The target is the Abnormal spindle-like microcephaly-associated protein ASH domain-containing protein from Comamonadaceae.

Target sequence: MRCLLPSFRHCVALSALAVACDAHAQSQTYKLQLPLESDSDVVLQDIVVDAKQTRVTLAVKNTTDESFEACAQPTGSPDAFTLKDLGTGTVLPQLSIGGLSFCNVKMDVVKPGRNKLVKITFPPLPAGATRLQLGEANCQPKPDSDMDYWCFKNIVLPAR

Starting minibinder: MRVEAVRKGTSPKVYVRIYDDEGRLLATFAIFTSDEVVLERVREVVEELRRELGEPVELVIINE

All structures and binding effects here are computed, not measured, and may be mistaken.

Swapping T to A at position 33 of the binder weakens predicted binding. This loop threonine rests against the target's C71 and hydrogen-bonds to its backbone. Alanine lacks the hydroxyl for that bond, which may matter in this background, though the mutant cannot be placed reliably on the target. The starting sequence remains the working design.

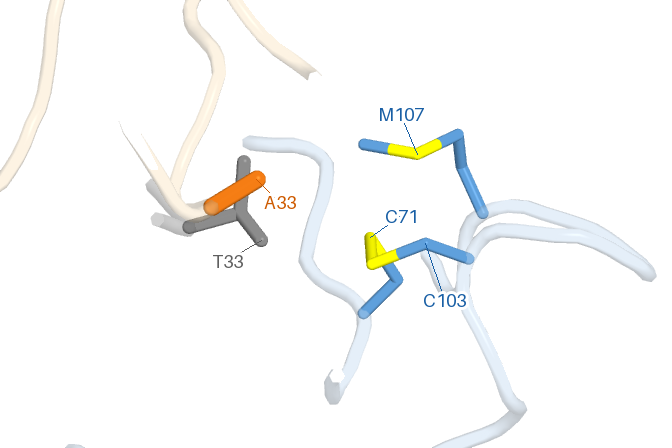
T to A at position 33, with the old side chain gray, the new one orange and target residues C71, C103 and M107 blue. Each close-up shows one of several predicted models, with close polar atoms joined by dashes; only those that persist from model to model count as bonds in the text.

With F to Y at position 32, computed binding goes down. The phenylalanine, on the binder's third strand, nestles among the target's D39, D41, V42, V60, F68 and W150. The mutant's pose is uncertain, but an added hydroxyl plausibly sits badly in this largely hydrophobic pocket.

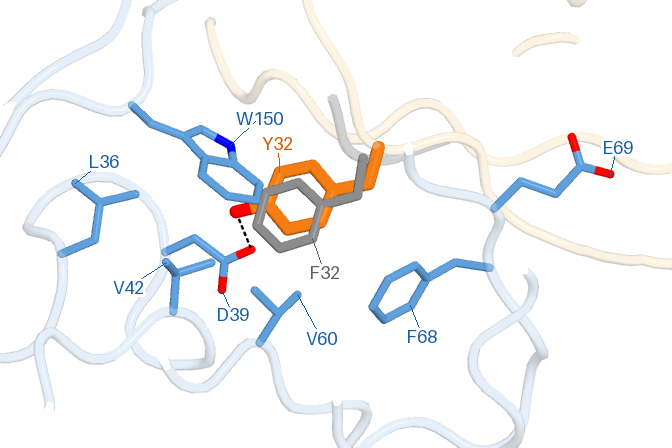
F to Y at position 32, among target residues including V42, F68 and W150.

The mutant with S to L at position 11 is a poorer predicted binder. This loop serine hydrogen-bonds to the target's D39, which a leucine side chain cannot do. That is a likely cause, although there is no dependable model of the mutant complex.

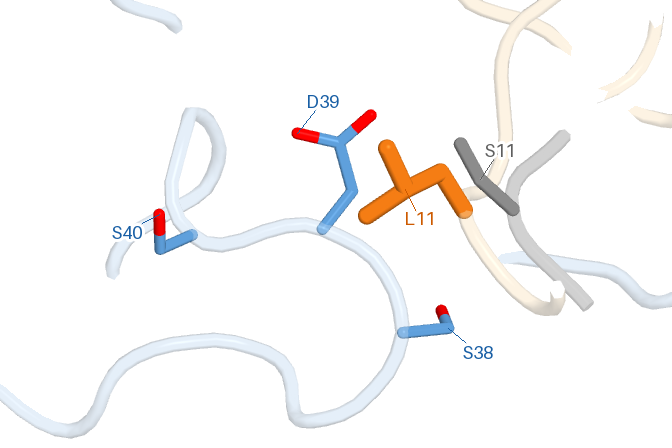
S to L at position 11, overlaid on the working design's pose beside target S38, D39 and S40.

Changing T to S at position 28 is predicted to be advantageous. Both residues hydrogen-bond from the third strand to the target's E66, but serine gives up threonine's packing against it. The binder's R7 also loses its bond to the backbone of target D146, so the contacts do not explain the gain. This mutant becomes the working design.

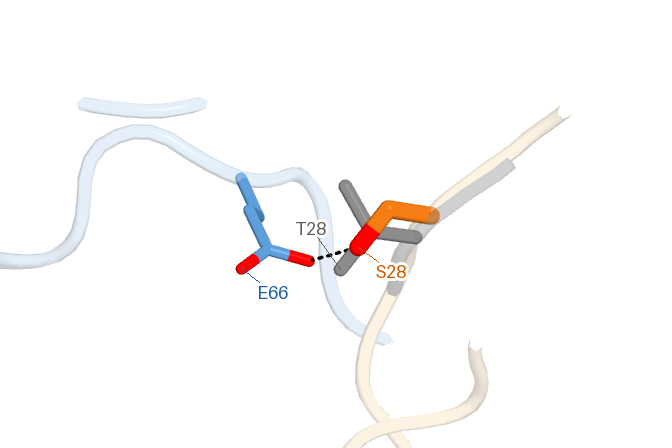
T to S at position 28, next to target E66.

After a swap of R to Y at position 41, predicted binding is far weaker. The arginine, on the binder's first helix, forms a salt bridge with the target's E69. Neutral tyrosine cannot replace that charge pairing, which probably accounts for the drop, though where the mutant would sit is unclear.

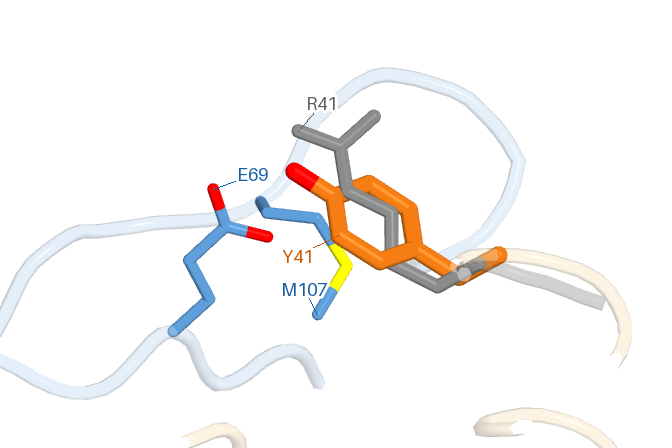
R to Y at position 41, overlaid on the working design's pose near target E69 and M107.

With D to P at position 35, computed binding goes up sharply. At the start of the first helix, aspartate hydrogen-bonds to the target's S145 and touches M147. Proline lies against the target's M147, D148 and Y149, and the binder's E36 gains a hydrogen bond and packing with that tyrosine. Proline often suits the first turn of a helix, and its nonpolar ring seems to fit this target loop better than a carboxylate. The swap is carried forward.

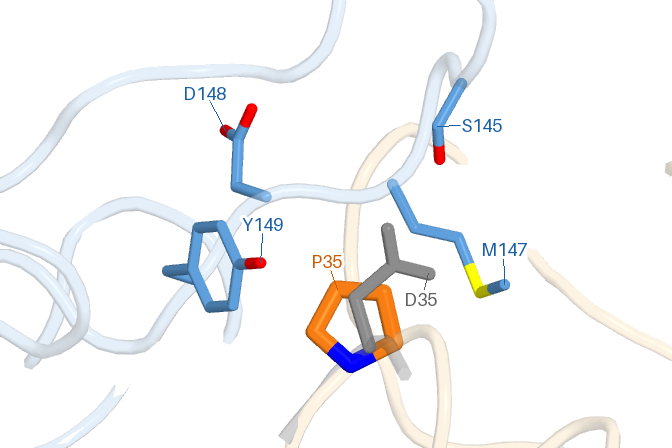
D to P at position 35, with target S145, M147, D148 and Y149.

On this working design, T to A at position 33 is predicted to be tolerated, with little change either way. Alanine loses the bond to the target's C71 backbone and only grazes C71 and W150, while the binder's P12 picks up target M147. Perhaps the interface depends less on the threonine once P35 is present. The working design keeps T33.

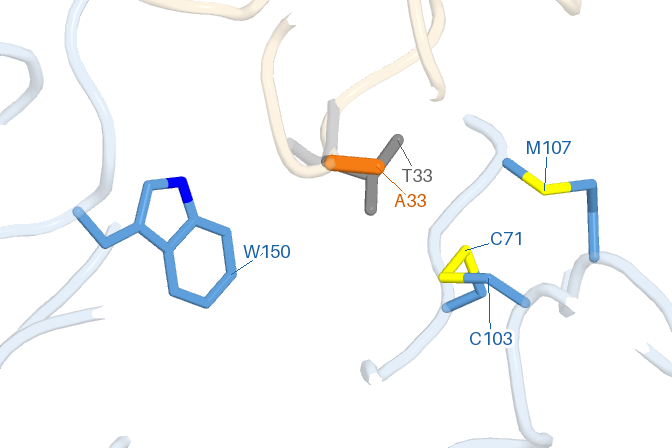
T to A at position 33, with target C71, C103, M107 and W150.

Swapping F to M at position 32 gives a poorer predicted binder. Methionine keeps the backbone hydrogen bond to the target's E69 and still meets D39, V42 and F68, but no longer reaches D41 or W150. A flexible chain apparently fills this pocket less well than the phenyl ring, so F32 stays.

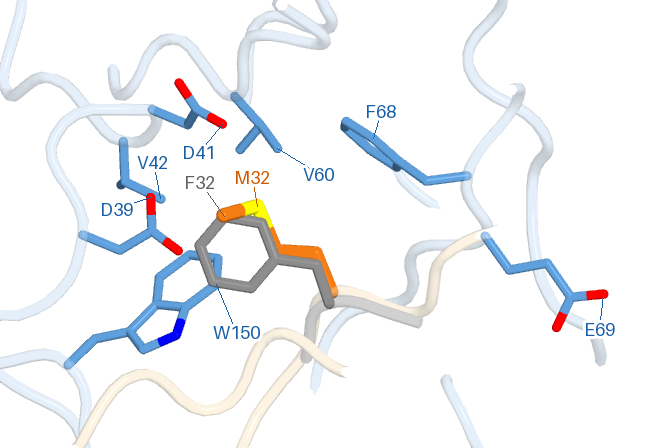
F to M at position 32, among target residues including D41, V42, F68 and W150.

Together, S to T at position 11 and P to D at position 35 make predicted binding much weaker. Threonine keeps the hydrogen bond to target D39 but not the packing. Aspartate regains target S145 while giving up D148 and Y149, and the binder's T10 and E36 lose contacts with those same residues. Undoing the favorable proline swap is probably the larger cost, though the threonine is not tested alone.

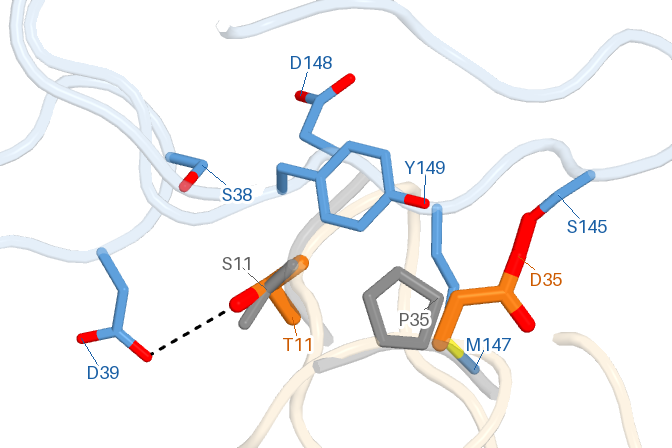
S to T at position 11 and P to D at position 35, with target residues including D39, S145, D148 and Y149.

A swap of T to G at position 10 is predicted to be damaging. This loop threonine holds the target's D148 through packing and through both backbone and side-chain hydrogen bonds. Glycine merely brushes target S38 and D148, and it may also loosen the loop. New packing by the binder's P12 and K13 does not appear to compensate.

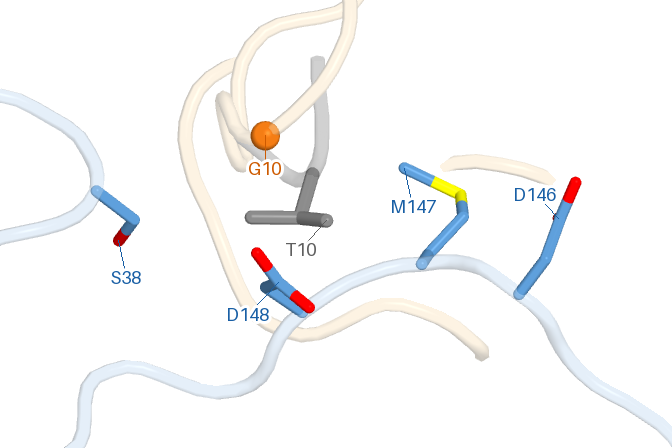
T to G at position 10, with target S38, D146, M147 and D148.

For E to Y at position 36, computed binding goes down. The helix glutamate hydrogen-bonds to the target's Y149, despite lying near the like charge of target D79. Tyrosine removes that repulsion and leans on target K142 and Y149, but the lost hydrogen bond may be worth more here.

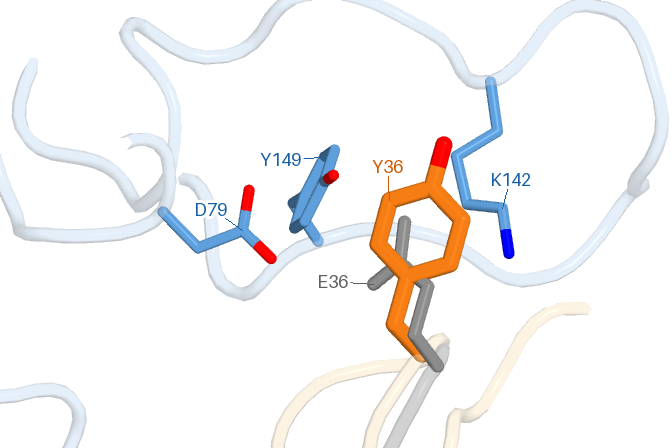
E to Y at position 36, with target D79, K142 and Y149.

The mutant with F to W at position 29 is a better predicted binder. On the third strand, phenylalanine simply lies against the target's E69. Tryptophan keeps that contact and adds a hydrogen bond to it, so the gain plausibly comes from an aromatic ring that also carries a donor. W29 joins the working design.

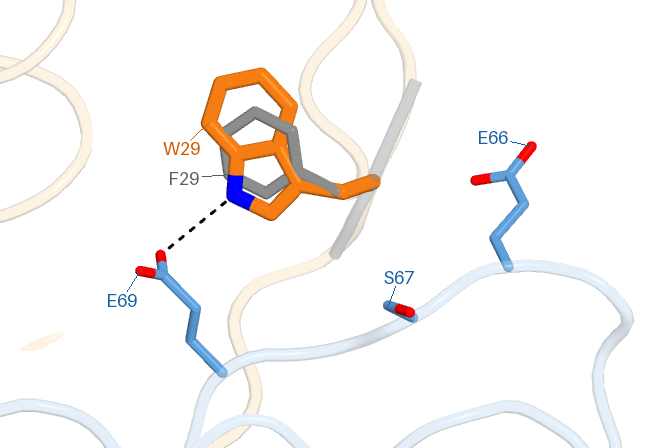
F to W at position 29, with target E66, S67 and E69.

In this background, S to L at position 11 weakens predicted binding. Leucine rests on the target's S38 and gives up serine's hydrogen bond and packing with D39, while the binder's P12, S34 and P35 also lose some packing. A small polar side chain seems the better partner for the target's aspartate.

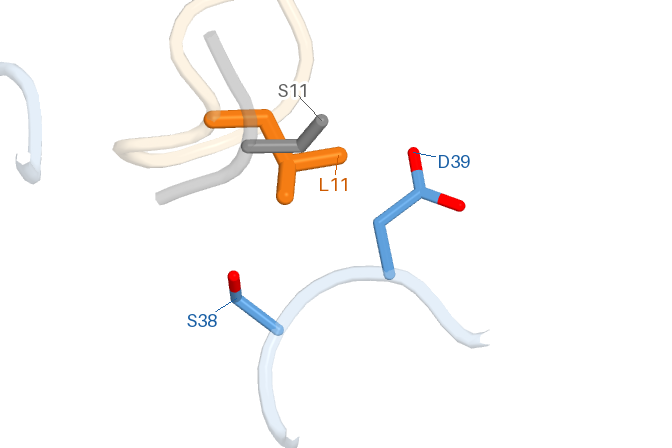
S to L at position 11, beside target S38 and D39.

Combining S to Q at position 11 with P to F at position 35 is predicted to be very damaging. Glutamine only skims the target's D39, with no hydrogen bond. Phenylalanine meets target S145 and M147 but misses K142, D148 and Y149, which proline touches, and the binder's S34 and E36 lose contacts with target Y149. Either swap could be responsible, or both.

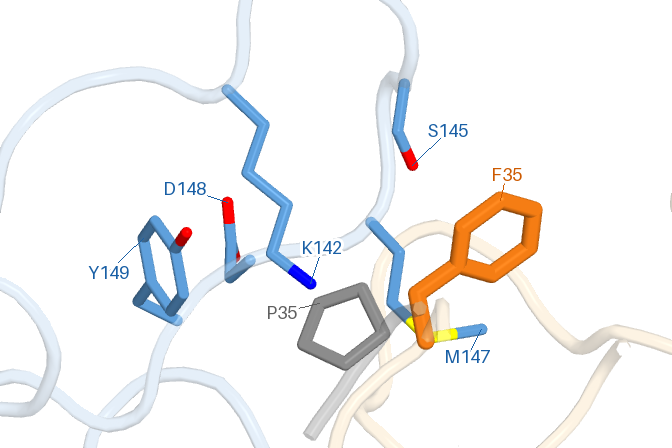
P to F at position 35, with target K142, S145, M147, D148 and Y149.

With L to E at position 39 and E to R at position 40, predicted binding is stronger. Both sit on the first helix. E39 keeps leucine's contact with the target's M147 and adds a salt bridge to K142 and a hydrogen bond to S145. Position 40 goes from no lasting contact to a glancing one with target C103. The contacts point to E39, but neither swap is tested alone, and both enter the working design.

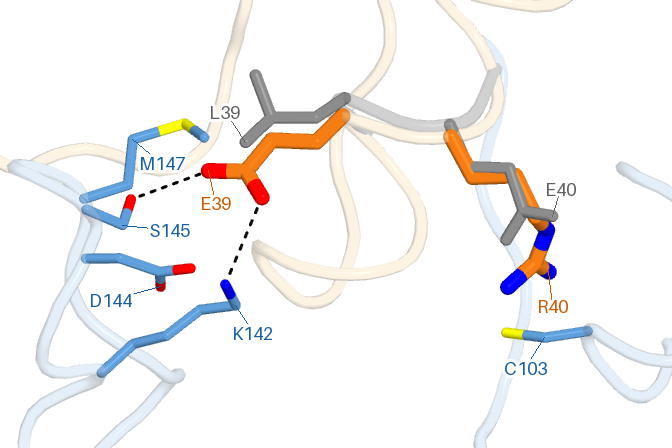
L to E at position 39 and E to R at position 40, with target residues including C103, K142, S145 and M147.

Changing R to K at position 17 leaves computed binding about level. Either residue forms a salt bridge from the second strand to the target's E66, so the chemistry is largely conserved. The working design retains arginine.

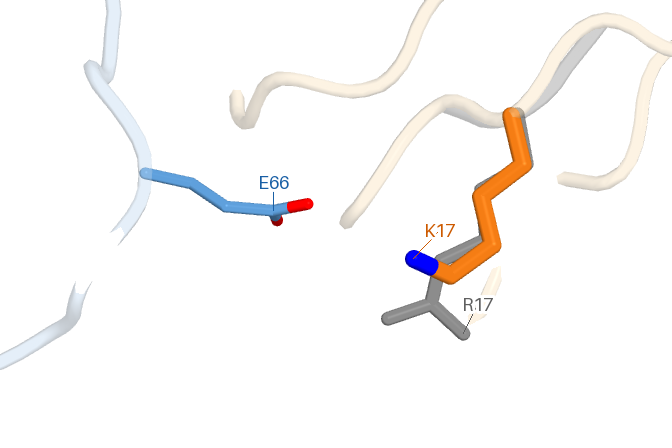
R to K at position 17, next to target E66.

The mutant with A to P at position 30 and S to E at position 34 is a far poorer predicted binder. A30, on the third strand, pairs its backbone with the target's S67 and E69, and proline, lacking an amide hydrogen, loses the S67 bond. In the following loop, glutamate keeps serine's bond to target Q73 but brings a negative charge near target D79. The binder's T10 also lets go of target D148, which pairs with binder R7 instead. Broken strand pairing and repulsion may both contribute.

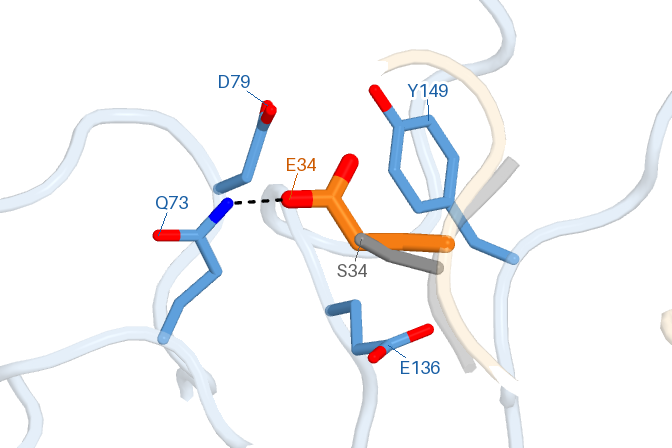
S to E at position 34, with target Q73, D79, E136 and Y149.

Pairing R to N at position 17 with S to L at position 34 is predicted to be tolerated, with no clear net change. Asparagine drops the salt bridge to the target's E66. Leucine trades the hydrogen bond to target Q73 for packing against Q73, D79, E136 and Y149. The effects may cancel, or each may be small. Neither swap is kept.

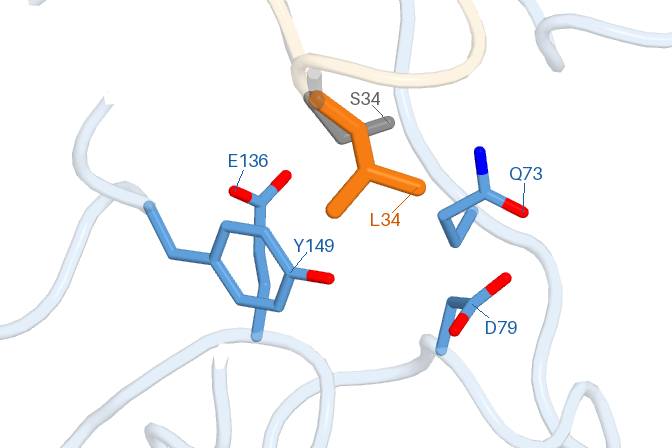
S to L at position 34, with target Q73, D79, E136 and Y149.

The best design overall carries S28, W29, P35, E39 and R40. It is a far better predicted binder than the start, and its interface is modelled with confidence.

Its sequence: MRVEAVRKGTSPKVYVRIYDDEGRLLASWAIFTSPEVVERRVREVVEELRRELGEPVELVIINE

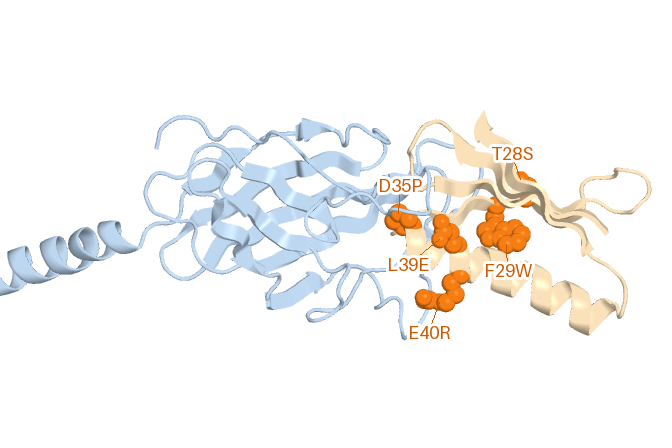
The whole final complex, with the target pale blue, the binder pale orange and side chains that differ from the start as orange spheres.

The predictions favor a binder whose third strand pairs with the target's S67 and E69 through the backbone of positions 30 and 32. Phenylalanine at 32 suits the pocket lined by target V42, F68 and W150, while tryptophan at 29 both packs against and hydrogen-bonds to target E69. Serine is preferred to threonine at 28, for no evident reason.

On the first helix, the models favor proline at 35 against target M147, D148 and Y149, glutamate over tyrosine at 36, and arginine at 41 opposite target E69. Glutamate at 39, tested only alongside arginine at 40, reaches target K142 and S145. In the loops, small hydroxyl side chains do well: T10 for target D148, S11 for target D39 and, depending on background, T33 for target C71. Positions 17 and 34 appear more forgiving.

The predictions argue against tyrosine or methionine at 32, glycine at 10, leucine at 11, aspartate at 35 and tyrosine at 41. Glutamine at 11, proline at 30, glutamate at 34 and phenylalanine at 35 also look best avoided, though that evidence comes only from paired swaps.